Client: What surface does my nanobody cover on its target, a fimbrial protein from Escherichia coli?

The target sequence is MKKVYVFFILLLCSHACTADIPTEISKDLTVRVNILEPPCILKSITSDVSFGEFSMVDVISGKVVKDVTLGFQNCYTTNNINITFSGQDLSSKDNGLIVKNQDGSPSGILIKLLYSKDGSEIDLSKGYNIEAKKSVITNVMKAKVLPIYDNLVNYRSGDFKSSLGLTIQYN

The starting nanobody is QVQLQESGGGLVQAGGSLRLSCKASGISSGIRFRTWYRQAPGKERELVALIFRNGQPFTVDSVKGRFTISRDNVQNTVYLEMNNLKPEDTAVYYCNARILRGYDSYWGQGTQVTVSS

The predicted pose of the binder on its target:
């Protein structure tokens, strides 16, 4: 009589999902299966934010804003989702993303992340907490382009890129 | 803590002039730039003019040549000289200040400008 242990869910079937159990398995076999609930996972994120074309007037007027949406699933057993921020463009001094021209020089604009509910700044050095314990979570931040110039001469709009790393911890 | 007080609005005939003032108080870190916005009934608030910390002014095309922004740093006051006023300039005019520390801004309560034909 051979003991059969089923320890893994079928998602690991890439090793031998059809590698068969011999047809000679006895009817006396006792099988115990523990099915784990699916973990809380990130299902979607706005991974590319394009602000399009904008002018200095648009930036000063606060019109250059885009949503950053995070979608999570299966978060019933998770208490909190903590997001921490990192990257070369992150400025802790300015609490924002430094934006560079195509040639790598400073553009004189900054991107801040804001809470969608009240428009207040997210402290990028402390991170961002989402209360969970729901099957589906949709969370929206706002990304806003702001000027950092003390004069008009150094302002440049147009093609620029910046990046931000997110580290997500489920608790 | 930052407070802005507008004054100088009122009723004026088309072709007339007004001078708006915006006095700032409670600023500990200085001002990055000062702006004038306006909002006509049923319209979105729009930029009119700004003055940078270095004194460089800017006005939008629709008022260029008619409106002039200036300031008095001793009085912490920004002015908007409005000449050759037109009925379409009728709006509530707001001043705004963006401070050096951070990127938040502060708003005044607004002053009404009404231009009669």
């Amino acid at each position: 009589m051979k003991k059969v242990y089923v320890f893994f869910i079928l998602l690991l079937c890439s090793h031998a999902c059809t590698a068969d159990i011999p047809t000679e398995i006895s009817k006396d076999l006792t099988v115990r299966v523990n099915i784990l609930e699916p973990p809380c996972i990130l299902k979607s994120i706005t991974s590319d934010v394009s602000f399009g074309e904008f002018s200095m007037v648009d930036v000063i007027s606060g019109k250059v804003v885009k949503d950053v949406t995070l979608g999570f699933q299966n978060c019933y057993t998770t208490n909190n989702i903590n997001i921490t921020f990192s990257g070369q463009d992150l400025s802790s001094k300015d609490n924002g993303l430094i934006v560079k021209n195509q040639d790598g020089s400073p553009s004189g604009i900054l991107i801040k992340l804001l809470y969608s509910k009240d428009g207040s700044e997210i402290d990028l050095s402390k991170g961002y907490n989402i209360e969970a314990k729901k099957s589906v979570i949709t969370n929206v931040m706002k990304a806003k382009v702001l000027p950092i110039y003390d004069n008009l001469v150094n302002y440049r709009s147009g093609d620029f890129k910046s990046s931000l790393g997110l580290t997500i911890q489920y608790n | 803590q930052v407070q802005l007080q507008e004054s100088g609005g009122g009723l004026v005939q088309a072709g007339g002039s007004l001078r708006l003032s915006c006095k700032a108080s409670g600023i500990s870190s200085g001002i990055r730039f000062r702006t004038w916005y306006r909002q006509a009934p049923g319209k979105e608030r729009e930029l009119v003019a700004l003055i940078f910390r270095n004194g460089q002014p800017f006005t939008v095309d629709s008022v260029k040549g008619r409106f002039t922004i200036s300031r008095d740093n001793v009085q912490n006051t920004v002015y908007l000289e409005m000449n050759n006023l037109k009925p379409e300039d009728t709006a509530v005019y707001y001043c705004n200040a963006r401070i050096l520390r951070g990127y938040d801004s502060y708003w005044g309560q607004g002053t009404q400008v009404t231009v009669s034909s």

Consultant: It covers the target's helical V57, I60 and S61, a stretch from L146 to L152, and a flank around K112 and E121. All structures and outcomes here are computed, and none is confirmed by experiment. Numbering runs sequentially along each chain, with no antibody scheme. Changed residues are always the nanobody's, and the partners they touch are the target's.

Client: Step 1 makes F52V and Q56M in CDR2. F52 rests on D150, N151 and L152, and Q56 hydrogen-bonds to the L152 backbone.

Consultant: The pair ranks worse than the start, with no reliable pose. Losing either the ring or the polar amide could be responsible.

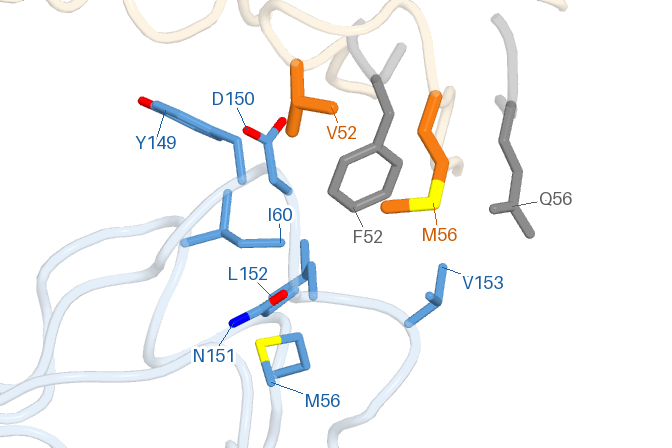
F52V and Q56M near target D150, N151 and L152, with old side chains gray, new ones orange and target residues blue. These views use one predicted model apiece and draw its polar contacts as dashes; some don't hold up in repeat predictions, and the text doesn't count them.

Client: Step 2 combines R32Y, F33I, F58W and L100Q. In CDR1, R32 bonds to the I148 backbone and F33 covers I60 and P147. F58 meets V57, while L100 grazes D150.

Consultant: Predicted binding is weaker. The placement is uncertain, so I cannot separate the four changes.

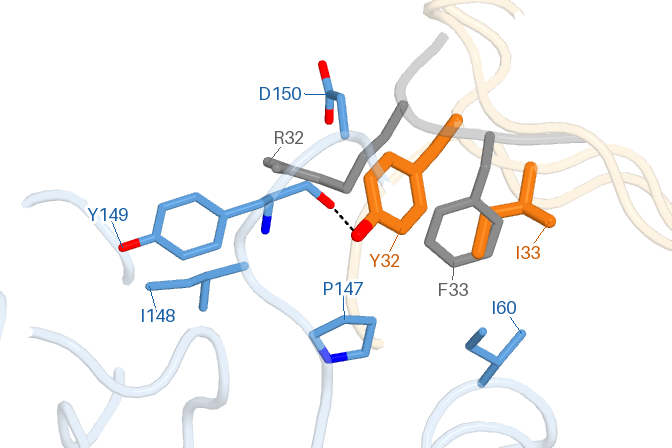
R32Y and F33I beside target I60 and P147 to D150.

Client: Step 3 pairs R32D, at the I148 contact, with R98I in CDR3, where arginine brushes I60 and L146.

Consultant: It comes out behind in the prediction, without a dependable pose. An aspartate near the target's D150 might be repelled.

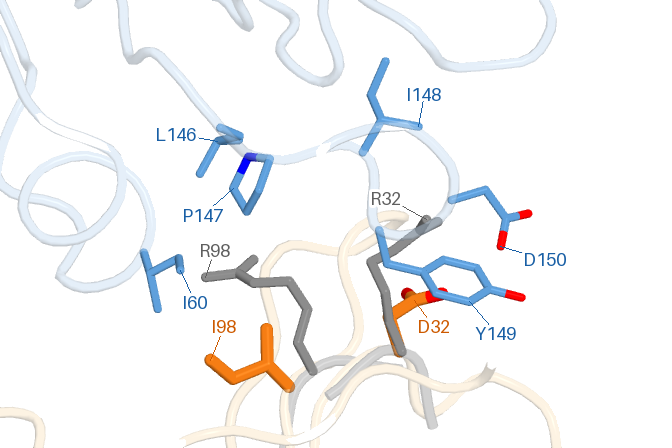
R32D and R98I with target I60 and L146 to D150.

Client: Step 4 brings F33L, L50P, R98T and D104R. F33, L50 and R98 all reach I60, and D104 sits near the like-charged E121.

Consultant: It ranks about the same, so the start remains the working design. The pose is too uncertain to show whether reversing the charge helps.

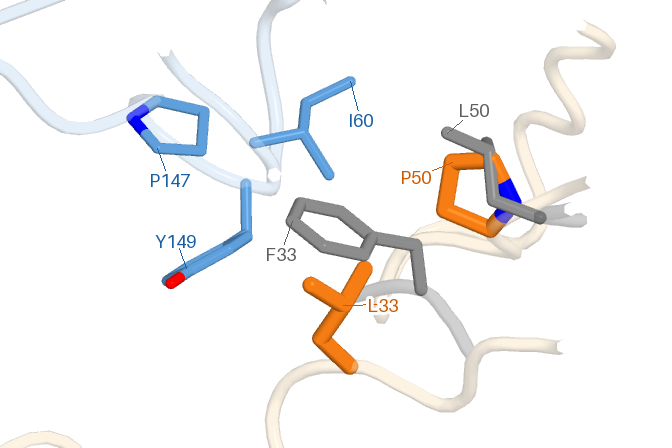
F33L and L50P near target I60, P147 and Y149.

Client: Step 5 tries F33W, over I60 and P147, and Y103W, where tyrosine lies against L110, K112, L146 and I148.

Consultant: Predicted binding is essentially unchanged, and neither is kept. W33 retains P147, W103 retains K112 and L146, and R32 loses its hydrogen bond. The bigger rings seem to fit without adding anything.

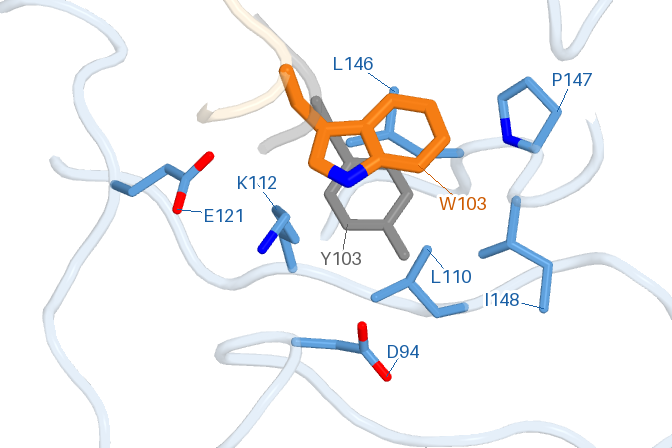
Y103W among target L110, K112, L146 and I148.

Client: Step 6 is T35I and L100K. The old residues only skim I60 and D150, respectively.

Consultant: This is predicted to destabilize the complex. No clear pose emerges, and such faint original contacts do not explain the loss.

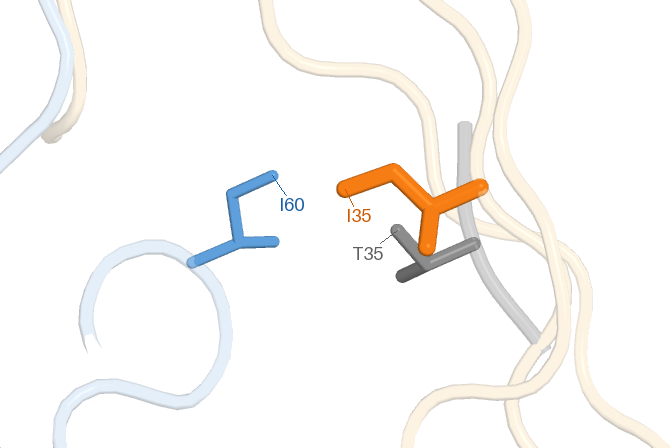
T35I beside target I60.

Client: Step 7 makes Y103M and D104Y, replacing the ring on K112 and L146 and the acid near E121.

Consultant: The variant ranks worse and cannot be placed with confidence. Removing a possible repulsion is apparently not enough in this pairing.

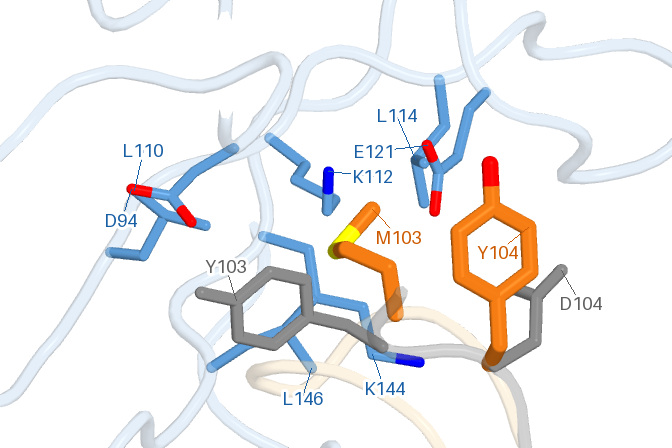
Y103M and D104Y laid onto the earlier pose, near target K112, E121 and L146.

Client: Step 8 repeats D104Y with N54L. N54 touches N151 and shares a backbone hydrogen bond with D150.

Consultant: The prediction comes out level, so the working design stays. L54 only grazes those partners, Y104 finds no lasting contact, and the nanobody's F58 gains L152. Small gains and losses may cancel.

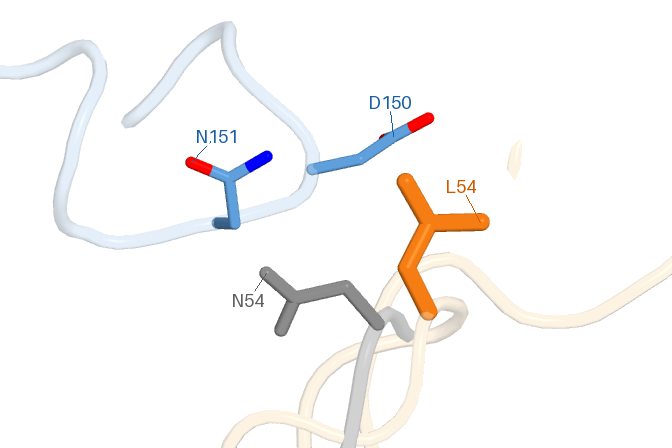
N54L next to target D150 and N151.

Client: Step 9 uses F52L, on the D150 to L152 stretch, and R98L, at the edge of I60 and L146.

Consultant: Together they are predicted to weaken binding, leaving the pose unresolved. Leucine may not replace the flat face of F52, though that change is not isolated.

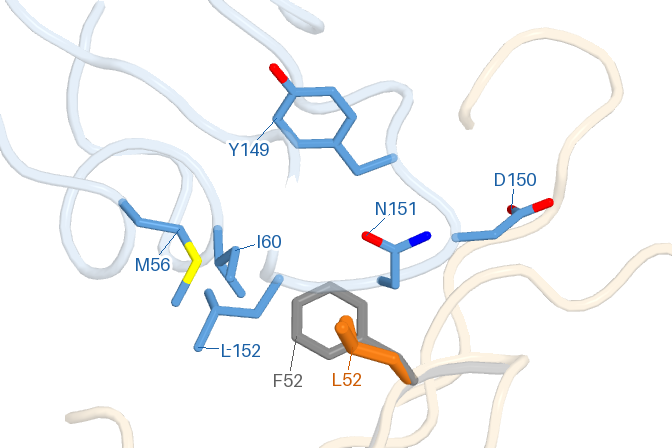
F52L laid onto the earlier pose, near target D150 to L152.

Client: Step 10 tries F52Y on that stretch, with Q56M again replacing the glutamine bonded to L152.

Consultant: It ranks worse, with no trustworthy placement. An aromatic ring does not rescue the pair, so the added hydroxyl or the methionine may be unwelcome.

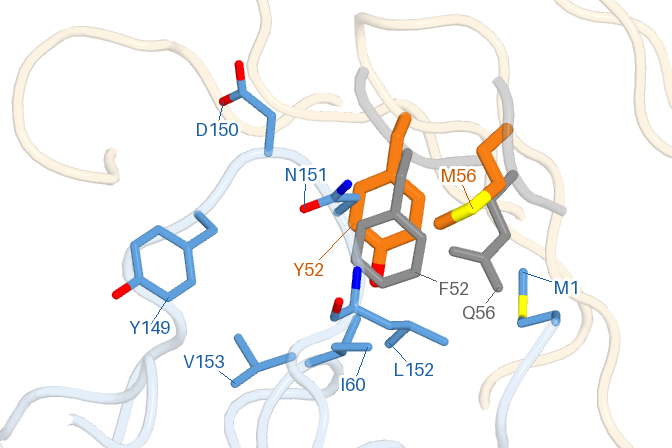
F52Y and Q56M around target D150 to V153.

Client: Step 11 introduces R53Y and N54Y. R53 leans on D150, and N54 meets D150 and N151.

Consultant: Predicted binding is weaker and the pose unsettled. Two bulky rings may suit this polar loop poorly.

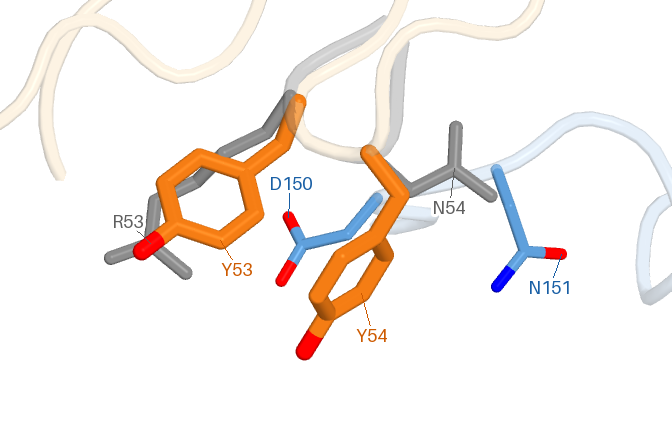
R53Y and N54Y laid onto the earlier pose, beside target D150 and N151.

Client: Step 12 is F52H, against D150 to L152, plus L100V, just within reach of D150.

Consultant: This falls behind in the prediction, with no convincing pose. Histidine may be too polar a neighbor for the target's L152.

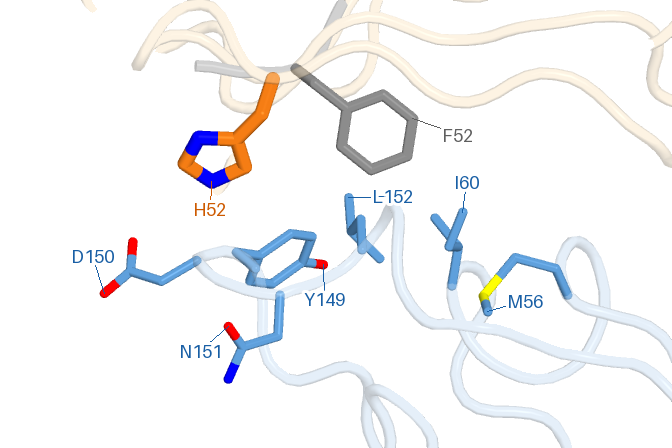
F52H near target D150, N151 and L152.

Client: Step 13 combines R32K, F33G, F52L and L100I, whose original residues span I60 and P147 to L152.

Consultant: The set is predicted to destabilize the complex. The placement is doubtful, but losing both phenylalanines plausibly strips away hydrophobic cover.

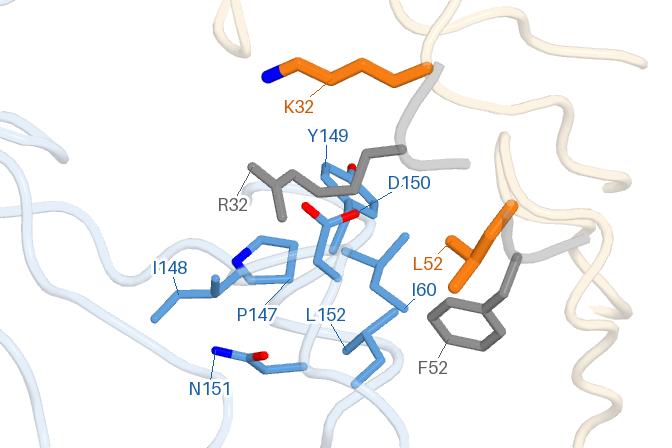
F52L and R32K along target P147 to L152.

Client: Step 14 makes F33H, over I60 and P147, and Q56S, at the L152 backbone bond.

Consultant: It ranks worse, again lacking a firm pose. A polar ring may match those nonpolar partners poorly, although the serine could contribute.

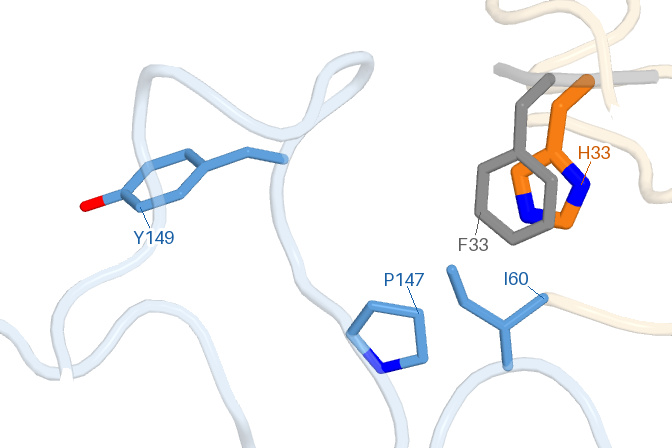
F33H with target I60, P147 and Y149.

Client: Step 15 pairs N54D, at D150 and N151, with Y103V, replacing the ring across L110, K112, L146 and I148.

Consultant: It comes out ahead in the prediction and becomes the working design. D54 keeps N151 but loses the backbone bond, while V103 meets L114, E121 and L146. The nanobody's R98 now bonds to the I60 backbone, and L100 reaches I148 and Y149. A compact valine may let CDR3 settle differently, but neither change is tested alone.

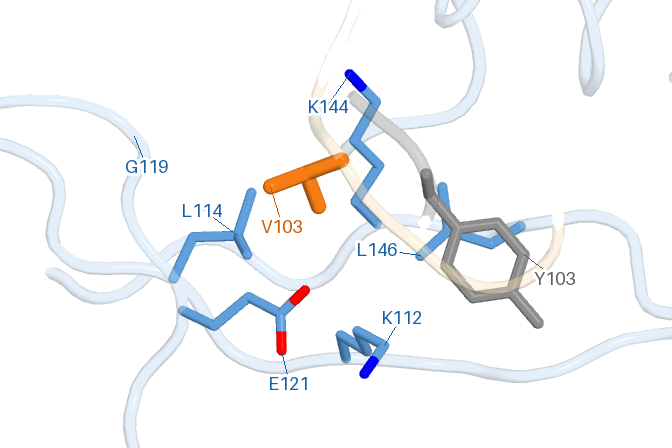
Y103V with the old binder laid onto the new pose, near target L114, E121 and L146.

Client: Step 16 adds R98L and G102A. R98 has that I60 bond but lies near the positive K144, and G102 skims K112, E121 and L146.

Consultant: Predicted binding is stronger, and both carry forward. L98 rests against I60, A102 brushes L146, and the nanobody's R101 gains L110. Charge relief or a stiffer loop could help. R98L also appears in step 9, so its companions or the background evidently matter.

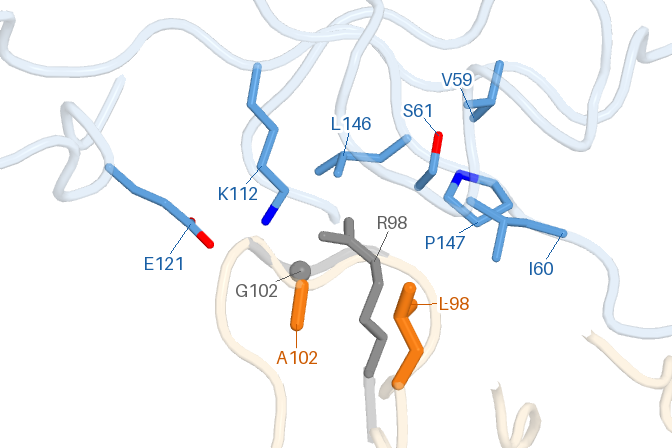
R98L and G102A near target I60, K112, E121 and L146.

Client: Step 17 makes R32L, L50F, Q56S and L100R. R32 now forms a salt bridge with D150, L50 touches V57 and I60, Q56 touches L152, and L100 lines P147 to D150.

Consultant: The combination ranks better and is the new working design. R100 takes over the D150 salt bridge, L32 lies along P147, I148 and D150, F50 spans I60 and L152, and S56 stays on L152. The likely benefit is better hydrophobic cover with the charge pair preserved, though the credit is shared.

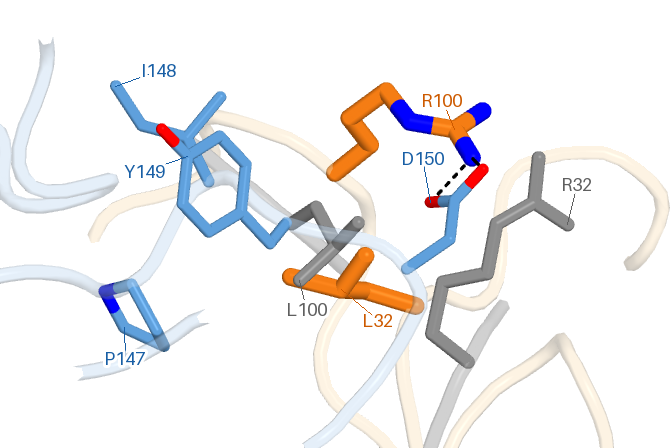
L100R and R32L beside target P147 to D150.

Client: Step 18 is D54S and L98R. D54 touches N151 and D150, with a backbone bond to the latter, and L98 now sits on P147.

Consultant: This is predicted to strengthen binding, and both are kept. S54 bonds to the D150 backbone, and the nanobody's S56 gains bonds to N151 and the L152 backbone. Removing an acid beside D150 probably helps. The restored R98 is again near K144, so its contacts suggest no benefit.

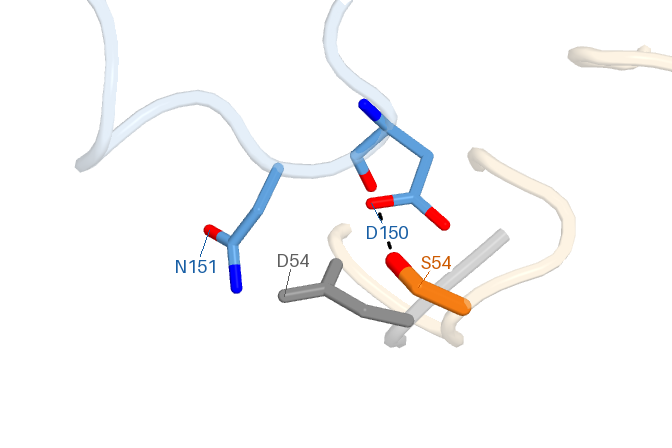
D54S beside target D150 and N151.

Client: Which design is best overall?

Consultant: The one from step 18, which ranks far better than the start and has a confidently predicted interface. It carries R32L, L50F, N54S, Q56S, L100R, G102A and Y103V.

Its sequence is QVQLQESGGGLVQAGGSLRLSCKASGISSGILFRTWYRQAPGKERELVAFIFRSGSPFTVDSVKGRFTISRDNVQNTVYLEMNNLKPEDTAVYYCNARIRRAVDSYWGQGTQVTVSS

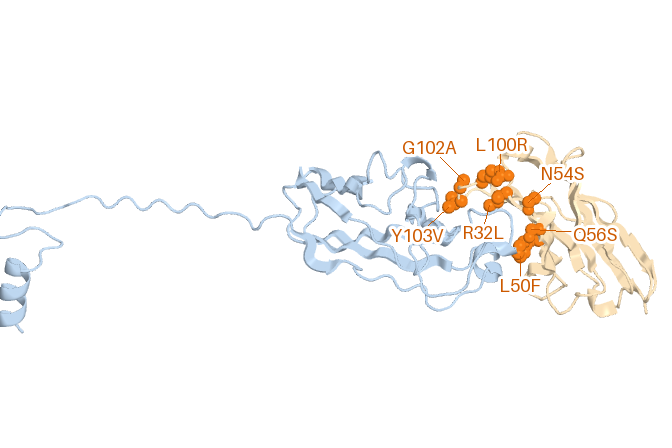
The final complex, with the target pale blue, the binder pale orange and side chains that differ from the start as orange spheres.

Client: What does this target want from a binder?

Consultant: The predictions favor hydrophobic cover over the target's V57, I60, P147 and L152, supplied by the nanobody's L32, F33, L47, F50, F52 and F58. They favor small hydrogen-bonding residues at binder positions 54 and 56, facing the target's D150 to L152. In CDR3, the compact V103 sits against L114 and E121, and R101 forms a salt bridge with D94. The R100 bridge is absent from the final model, so I would not rely on it.

The predictions argue against replacing the binder's F52, since every variant that does so ranks worse, and against glycine or histidine at 33. Paired rings at 53 and 54 and an acid facing the target's D150 also look less favorable. These changes all come in groups, so each preference remains an inference.